# Aromatic and Charged Contacts at a Helical Arginine-Rich Site

## The site and the starting design

The target was the integration host factor-like helix-two turn-helix domain-containing protein from *Rhodococcus*. The site examined here poses a mixed chemical problem. Greasy side chains and glycines lie beside several arginines, with a few acidic residues and an exposed tryptophan nearby. A binder must therefore cover nonpolar surface while giving the positive charges suitable partners.

The binder was an antibody Fv with a heavy chain (HC) and a light chain (LC), numbered sequentially along each chain. Structures and outcomes alike were computed, not measured: each verdict reflects how favorably a structure prediction model judged that variant's interface.

Target sequence: MPDLSAEQRADARRVALEARTVRARALTEISAGRWTVPRLLAAAQAERALARTKVEAVLRALPGVGPVGSRVLLARAGIAENRRVGALTERQRRSLTEITEYPIRWRSDRIG

Starting binder sequence: VH: QVQLLQSGAELVRPGASVTLSCKASGYTFTSYAIHWVKQTPVRGLDWIGAFLTFFGLTASNQKVKGRAILTADKSSSTAYMELRSLTSEDSAVYYCTRSDFGEGLDVWGTGTTVTVSS VL: DVLMTQTPLSLPVSLGGQASISCRSSQSLLGSDGNNYLEWYLQKPGQSPKLLIYKASNRASGVPDRFSGSGSGTDFTLKISRVETEDLGVYYCFQNLQIPLTFGGGTKLEIK

Here is the predicted structure of the unmutated complex.
């Protein structure tokens, strides 16, 4: 295997940094409420950095989720823990959309 | 002031049910999960489960499956835990607490003592 | 279930002295994001537990810097320098990675 040139190594580092930056910005947009999960899923169709993002990481960016919450949401949607956004089936995409945009109505008991 | 206000002490008989409440104030209720934790002198702290307030979903300890029912009411910012089929082993102090994104269980209620006695 | 083992069960110290508490988990607490999901709590007599440390080493808001957490994977340590009367109580470690979430058995810090 020929060694990469200094220019080739610099280009690879630049591409990797760009990918990390795209992913970090999208997750920040989710955390701030400026992006929805479906918007990120749609953007991932044209953006490899987002397609390679773990679904767990997207869900953990949502308010109040954390490690426990992300596992509950993944199980509800039928998604494996290590699944990446780009590997989601159409059914899983619809399930995530439903879960994140149309929360299940809480049971409202007349306890108090 | 961020607070979790818990309902008062309960004295109940074996086989009965009890519902404990946890009213949140001073923050956006749906931004933090609510957890329930049991404490006894012998076993210390035991996690019961969590209610994901934004999603209306729960996770719970299998040891209490079917006996501990977690619910909440968004309009009153109140979380509830119903304990069914009580035994003396359910006598404990029960805390509610909220989870912060990446900062753990950062606010705790003052606890509700449940005493199950014949 | 992840078993959390604390040692010692009781730790007598002199005021102004140092305390070290160990917590060992039966499974790694290293998450896929590179964080260790291990927390420390202090319960003073007659009070609710209070968060001291999250993600193994980060102090919660308002916690003095004489409290420090360290460790990774399965082995974690809480150190308290210059112990004060306000530090007396029971310390619990807690894992926030695997359902069910689990606490250690506690370590009682008391004055010699």

In the starting model, HC F29 and F51 lay against target W106, HC F55 occupied a nonpolar patch around target L62, V65 and L73, and LC D33 and Y37 engaged target R60.

## The L62–G66 segment and its nonpolar neighbors

The first mutant combined HC F101->G with LC N96->D. HC F101 touched target P63, while LC N96 made only slight contact with P67 and V68. With both substitutions installed, the binder was predicted to prove superior, and both were kept. G101 lay lightly along target G64, V65, G66 and P67, and D96 changed little locally. Removing a bulky ring may have eased the approach to this segment, but the two effects were not separated.

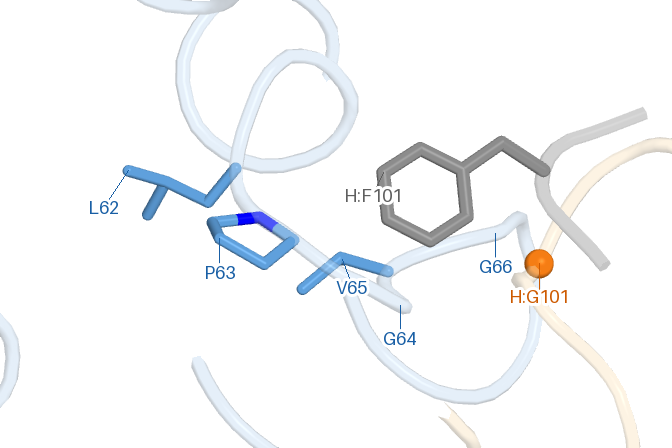
HC F101->G near target L62–G66, with the old side chain gray, the new one orange and target residues blue. These views use one predicted model apiece and draw its polar contacts as dashes; only those that persist from model to model count as bonds in the text.

The next mutant paired HC F55->M with LC L97->W. F55 contacted target L62, V65 and L73; L97 touched P67, and its backbone hydrogen-bonded to R71. Following these substitutions, the complex showed impaired predicted binding, and neither was kept. M55 met L73, I99 and T100, while W97 retained the backbone bond and added contact with R71. The pose shifted and HC F29 left W106. With contacts both gained and lost, the cause remained unclear.

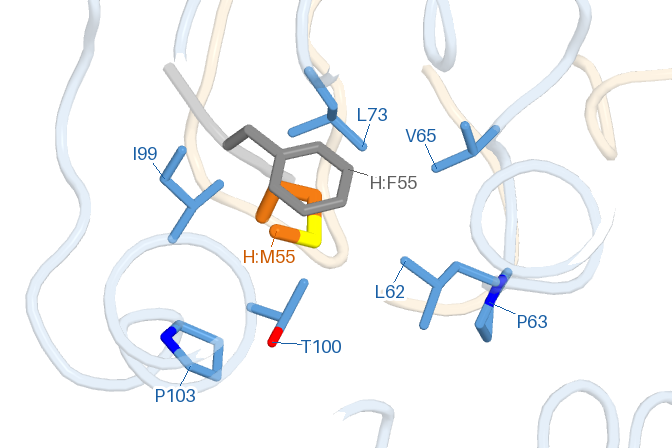
HC F55->M beside target L62, P63, V65, L73, I99, T100 and P103.

## CDR-H2, CDR-H3 and the W106 edge

HC T53->I and A59->V were then combined. T53 contacted target W106 and hydrogen-bonded to it through its backbone; A59 lay lightly against V68 and V72. Our calculations indicated that the pair was neutral toward complex formation, so the best design so far stood. I53 lost the W106 contacts, whereas V59 gained firmer contact with V68 and V72. The extra nonpolar contact may have offset the loss.

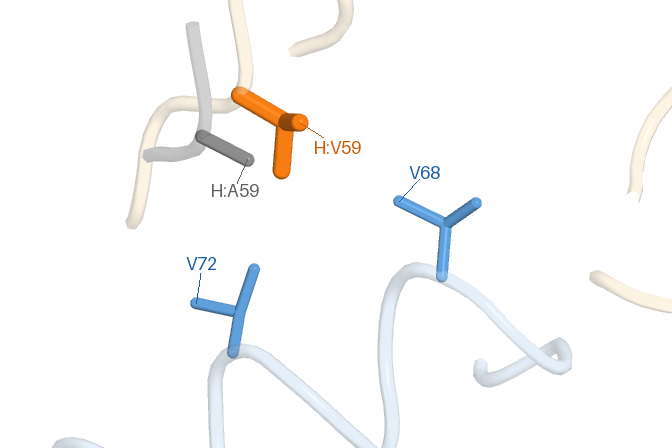
HC A59->V beside target V68 and V72.

Another mutant joined HC F55->L to HC G101->K. F55 still covered target L62, V65 and L73, and G101 lay lightly along G64–P67. With L55 and K101 installed, the binder was predicted to prove equivalent, and the best design so far was unchanged. L55 touched L73 and T100, while the K101 side chain hydrogen-bonded to the backbone of A61 and L62. These polar contacts may have compensated for packing lost as the pose shifted.

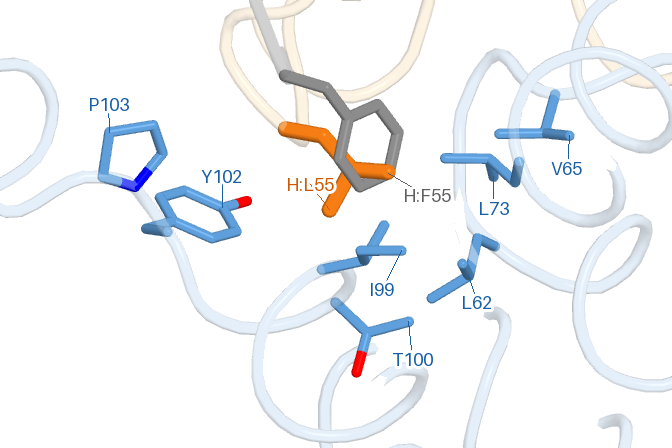
HC F55->L beside target L62, V65, L73, I99, T100, Y102 and P103.

A triple mutant carried HC T53->I, HC G101->V and LC Y37->L. T53 contacted target W106, G101 skimmed G64–P67, and Y37 both hydrogen-bonded to R60 and lay against R60 and P67. Following these substitutions, the complex showed severely impaired predicted binding, and all three were dropped. The model settled on no reliable arrangement, so there were no new contacts to interpret. T53->I had been tolerated in another pair, which makes G101->V and Y37->L the likelier suspects, though neither was isolated.

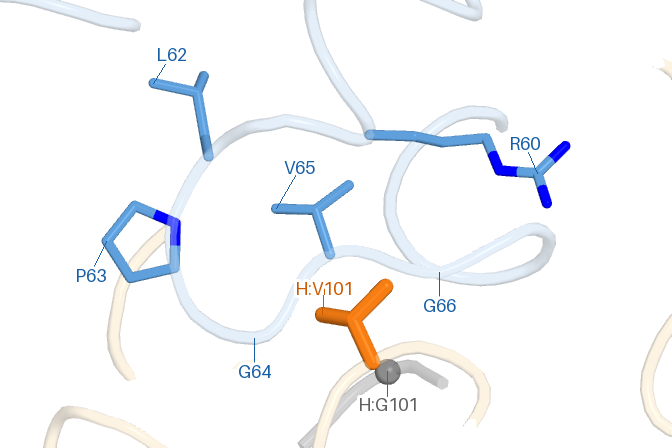
HC G101->V near target R60 and L62–G66, with the variant laid onto the earlier design's pose.

HC F51->D and G56->Y were tested together. F51 lay against target W106, which G56 only grazed. Our calculations indicated that the pair disfavored complex formation, and the best design so far was retained. D51 held no stable contact, while Y56 reached R107. HC F29, A72 and K74 also left W106. A small charged side chain probably could not replace the nonpolar contact of F51 with tryptophan.

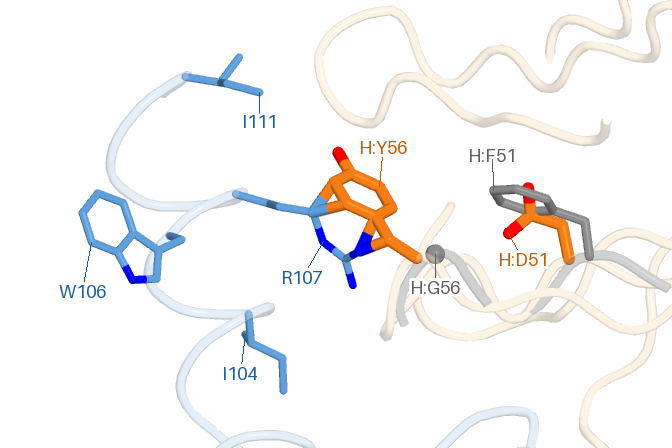
HC G56->Y and F51->D near target I104, W106, R107 and I111.

## The G69–R76 stretch and the facing loops

The next mutant changed HC L52->Y and LC G31->D. L52 touched target G69 and V72; G31 had no steady contact. With Y52 and D31 installed, the binder was predicted to prove superior, and both joined the best design so far. Y52 kept G69 but not V72. D31 formed salt bridges with R60 and R71, despite lying near the like-charged E56. Its negative charge between two arginines offers a plausible reason, although Y52 may also have contributed.

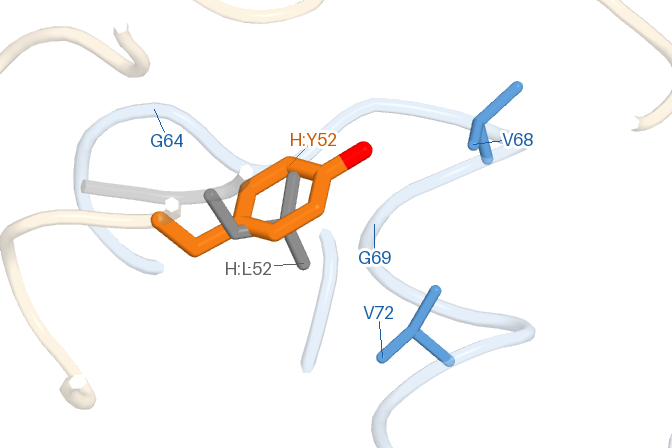
HC L52->Y near target G64, V68, G69 and V72.

HC L57->N, LC I99->W and LC L101->S followed as a set. L57 contacted target V72 and R76, I99 rested on V68, and L101 only brushed V68. Following these substitutions, the complex showed greatly improved predicted binding, and all three were kept. The N57 side chain hydrogen-bonded to R76 and to the backbone of I99; W99 covered V68 and V72; S101 still brushed V68. Polar N57 probably suited its surroundings better than leucine, but the gain belongs to the set.

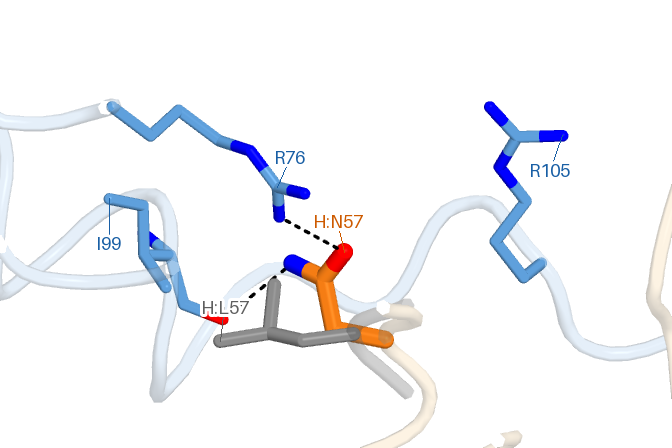
HC L57->N near target R76, I99 and R105, with the old binder laid onto the new pose.

Three LC substitutions came next: S32->Q, Y37->N and S101->D. S32 lightly touched target K54 and E56, Y37 hydrogen-bonded to R60 and lay on P67, and S101 brushed V68. Our calculations indicated that the set strongly disfavored complex formation, and none was kept. No dependable pose emerged. Loss of the Y37 aromatic ring is one possible cause, but the contacts cannot confirm it.

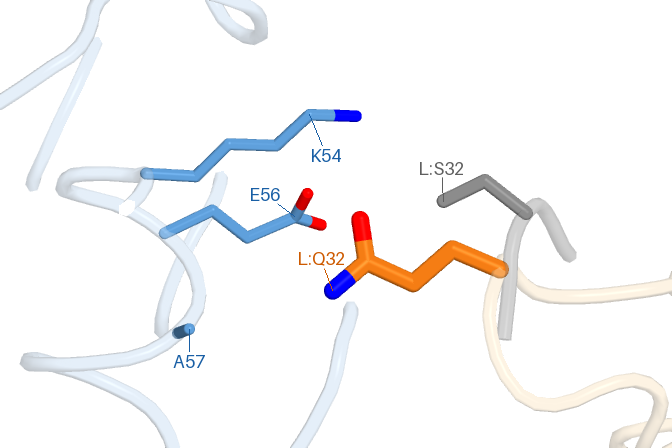
LC S32->Q near target K54, E56 and A57, with the variant laid onto the earlier design's pose.

## The CDR-H2 tip and its partners

HC F54->P, HC D100->G and LC D33->Y were combined. F54 contacted target G33, L62 and P63; D100 formed a backbone-to-backbone hydrogen bond with G64; and D33 formed a salt bridge with R60. With all three installed, the binder was predicted to prove far inferior, leaving the best design so far in place. P54 kept only P63, G100 preserved the backbone bond, and Y33 touched R60 without a salt bridge. LC D31 also lost its salt bridge with R71. Reduced nonpolar cover and weaker charge pairing together may explain the result.

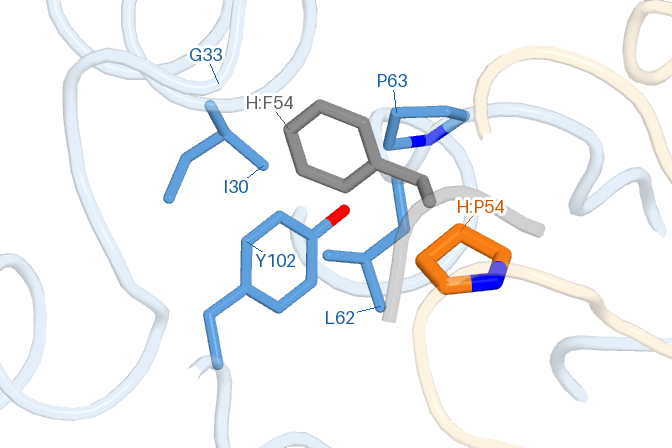
HC F54->P near target I30, G33, L62, P63 and Y102.

Another mutant replaced three neighbors in HC: Y52->L, F54->I and F55->W. Y52 lay against target G64, V65 and G69; F54 against G33, L62 and P63; and F55 against L62, V65, L73, I99 and T100. Following these substitutions, the complex showed severely impaired predicted binding, and the three were rejected. Without a trustworthy pose, the contacts could not assign blame. The originals may fit as a group that tolerates little simultaneous change.

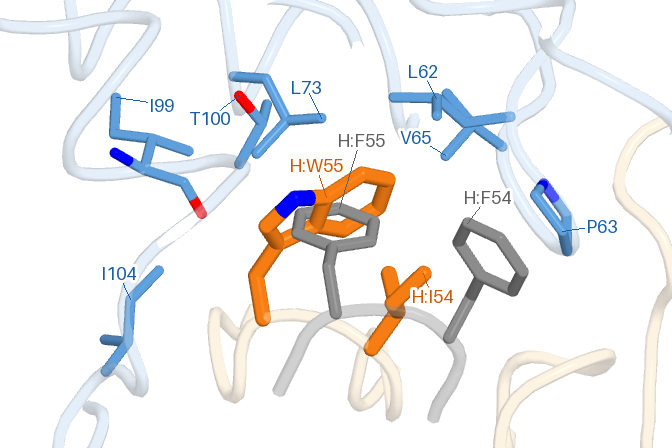
HC F55->W and F54->I near target L62, P63, V65, L73, I99, T100 and I104.

HC Y52->I was next paired with LC Q98->E. Y52 covered target G64, V65 and G69, and Q98 hydrogen-bonded to R71. Our calculations indicated that the pair strongly disfavored complex formation, and neither was kept. No reliable pose was available. A negative charge near R71 might have been expected to help, so the loss of the Y52 ring is a reasonable but unproven suspect.

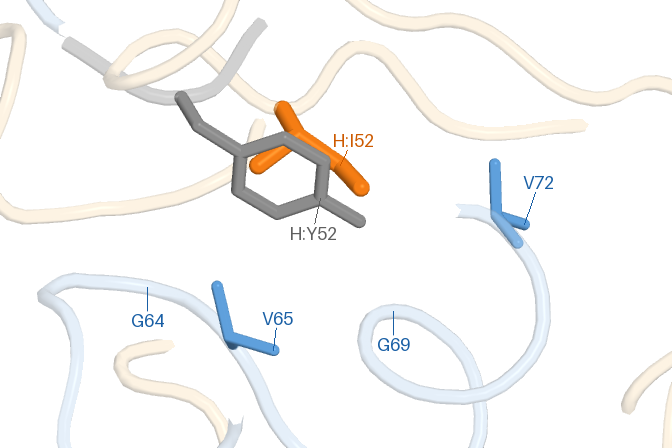
HC Y52->I near target G64, V65, G69 and V72.

HC Y52->N accompanied LC Y37->W. Y52 held the same glycine-lined surface, while Y37 hydrogen-bonded to target R60 and contacted P67. With N52 and W37 installed, the binder was predicted to prove far inferior, and the best design so far was unchanged. The pose was again unreliable. Asparagine lacks the aromatic surface of tyrosine, but W37 could equally have been responsible.

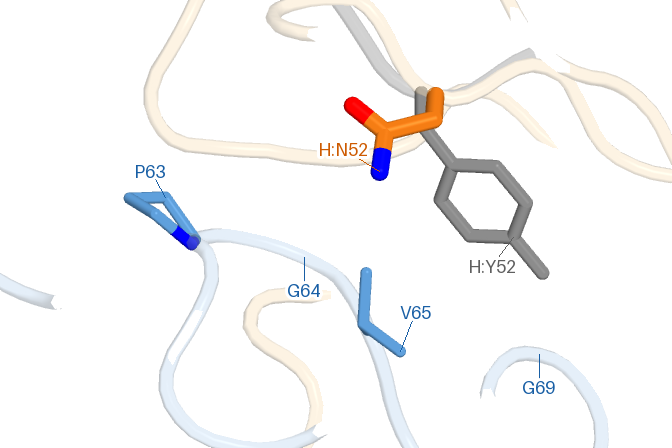
HC Y52->N near target P63, G64, V65 and G69, with the variant laid onto the earlier design's pose.

## The outer HC loops and the LC rim

HC F54->Y and T58->I were then introduced. F54 contacted target G33, L62 and P63; T58 touched R105 and hydrogen-bonded to R76 through its backbone. Following these substitutions, the complex showed essentially unchanged predicted binding, so the best design so far stood. Y54 and I58 reproduced all of these contacts. Tyrosine preserved the aromatic ring, which probably explains why it was tolerated.

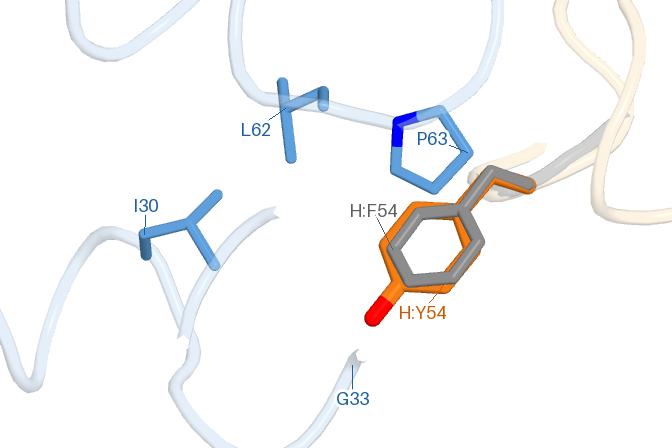
HC F54->Y near target I30, G33, L62 and P63.

HC Y52->T and G101->W formed another pair. Y52 lay against target G64, V65 and G69, and G101 skimmed G64–P67. Our calculations indicated that the pair strongly disfavored complex formation, and both were discarded. No credible pose was found. Lost aromatic surface at 52 and added bulk at 101 are both plausible causes, and the test could not separate them.

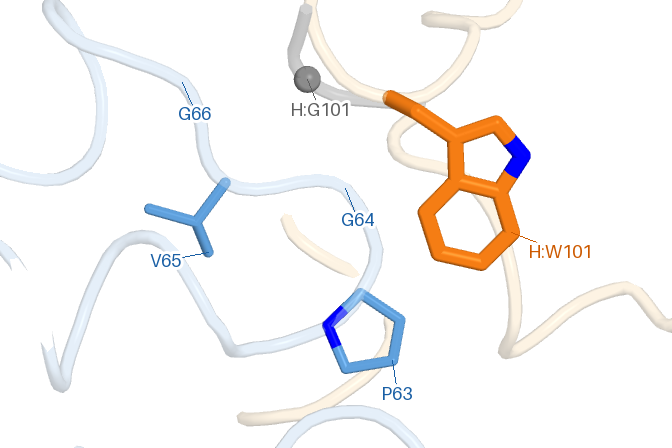
HC G101->W near target P63, G64, V65 and G66, with the variant laid onto the earlier design's pose.

LC D31->L and L97->Y were also combined. D31 formed salt bridges with target R60 and R71 while lying near E56; L97 contacted P67 and R71 and made a backbone hydrogen bond to R71. With L31 and Y97 installed, the binder was predicted to prove inferior, and neither was kept. L31 touched R60 and P67, while Y97 kept the backbone bond and R71 contact but lost P67. LC Q98 also lost its hydrogen bond to R71. Leucine cannot replace aspartate's charge pairing, a likely contributor.

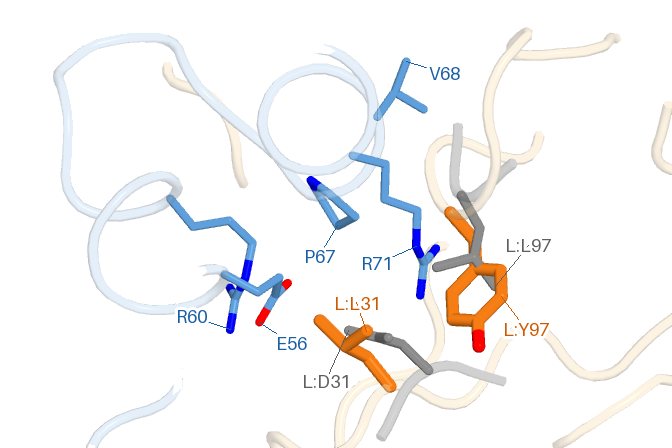
LC L97->Y and D31->L near target E56, R60, P67, V68 and R71.

## The final design and what this target wants

The best design overall carried HC L52->Y, L57->N and F101->G with LC G31->D, N96->D, I99->W and L101->S. It was predicted to be far better than the starting binder.

Final binder sequence: VH: QVQLLQSGAELVRPGASVTLSCKASGYTFTSYAIHWVKQTPVRGLDWIGAFYTFFGNTASNQKVKGRAILTADKSSSTAYMELRSLTSEDSAVYYCTRSDGGEGLDVWGTGTTVTVSS VL: DVLMTQTPLSLPVSLGGQASISCRSSQSLLDSDGNNYLEWYLQKPGQSPKLLIYKASNRASGVPDRFSGSGSGTDFTLKISRVETEDLGVYYCFQDLQWPSTFGGGTKLEIK

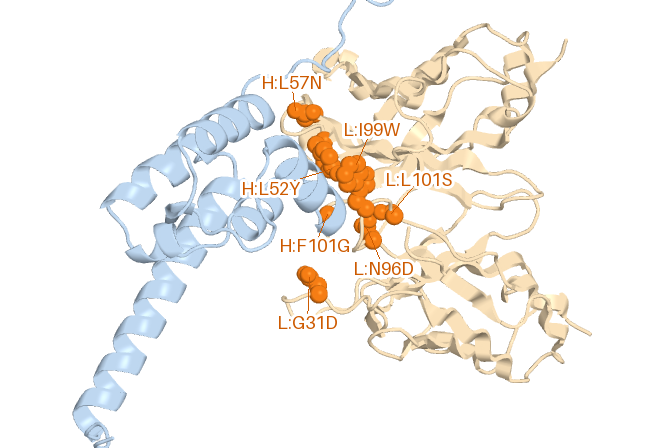
The whole final complex, with target pale blue, binder pale orange and side chains that differ from the start as orange spheres.

The predictions favor an aromatic core in CDR-H2. F54 and F55 cover the target's nonpolar patch around L62, V65 and L73, while Y52 lies along G64, V65 and G69. Tyrosine was tolerated at 54, and leucine at 55 in one pairing. Replacements of Y52 all fared far worse, though always alongside other changes. F51 is best kept nonpolar against W106, and N57 offers polar contacts to R76 and I99.

At HC 101, glycine is favored. Lysine was tolerated in one pair, but valine and tryptophan appeared only in failed combinations, so bulky nonpolar groups are a risk there.

On LC, the predictions favor acidic D31 and D33 facing R60 and R71, with Y37 kept as tyrosine: leucine, asparagine and tryptophan all appeared in far weaker combinations. L97 is best left alone, and W99 suits V68 and V72. Because nearly every lesson comes from combined substitutions, single changes at these positions would be the most informative next test.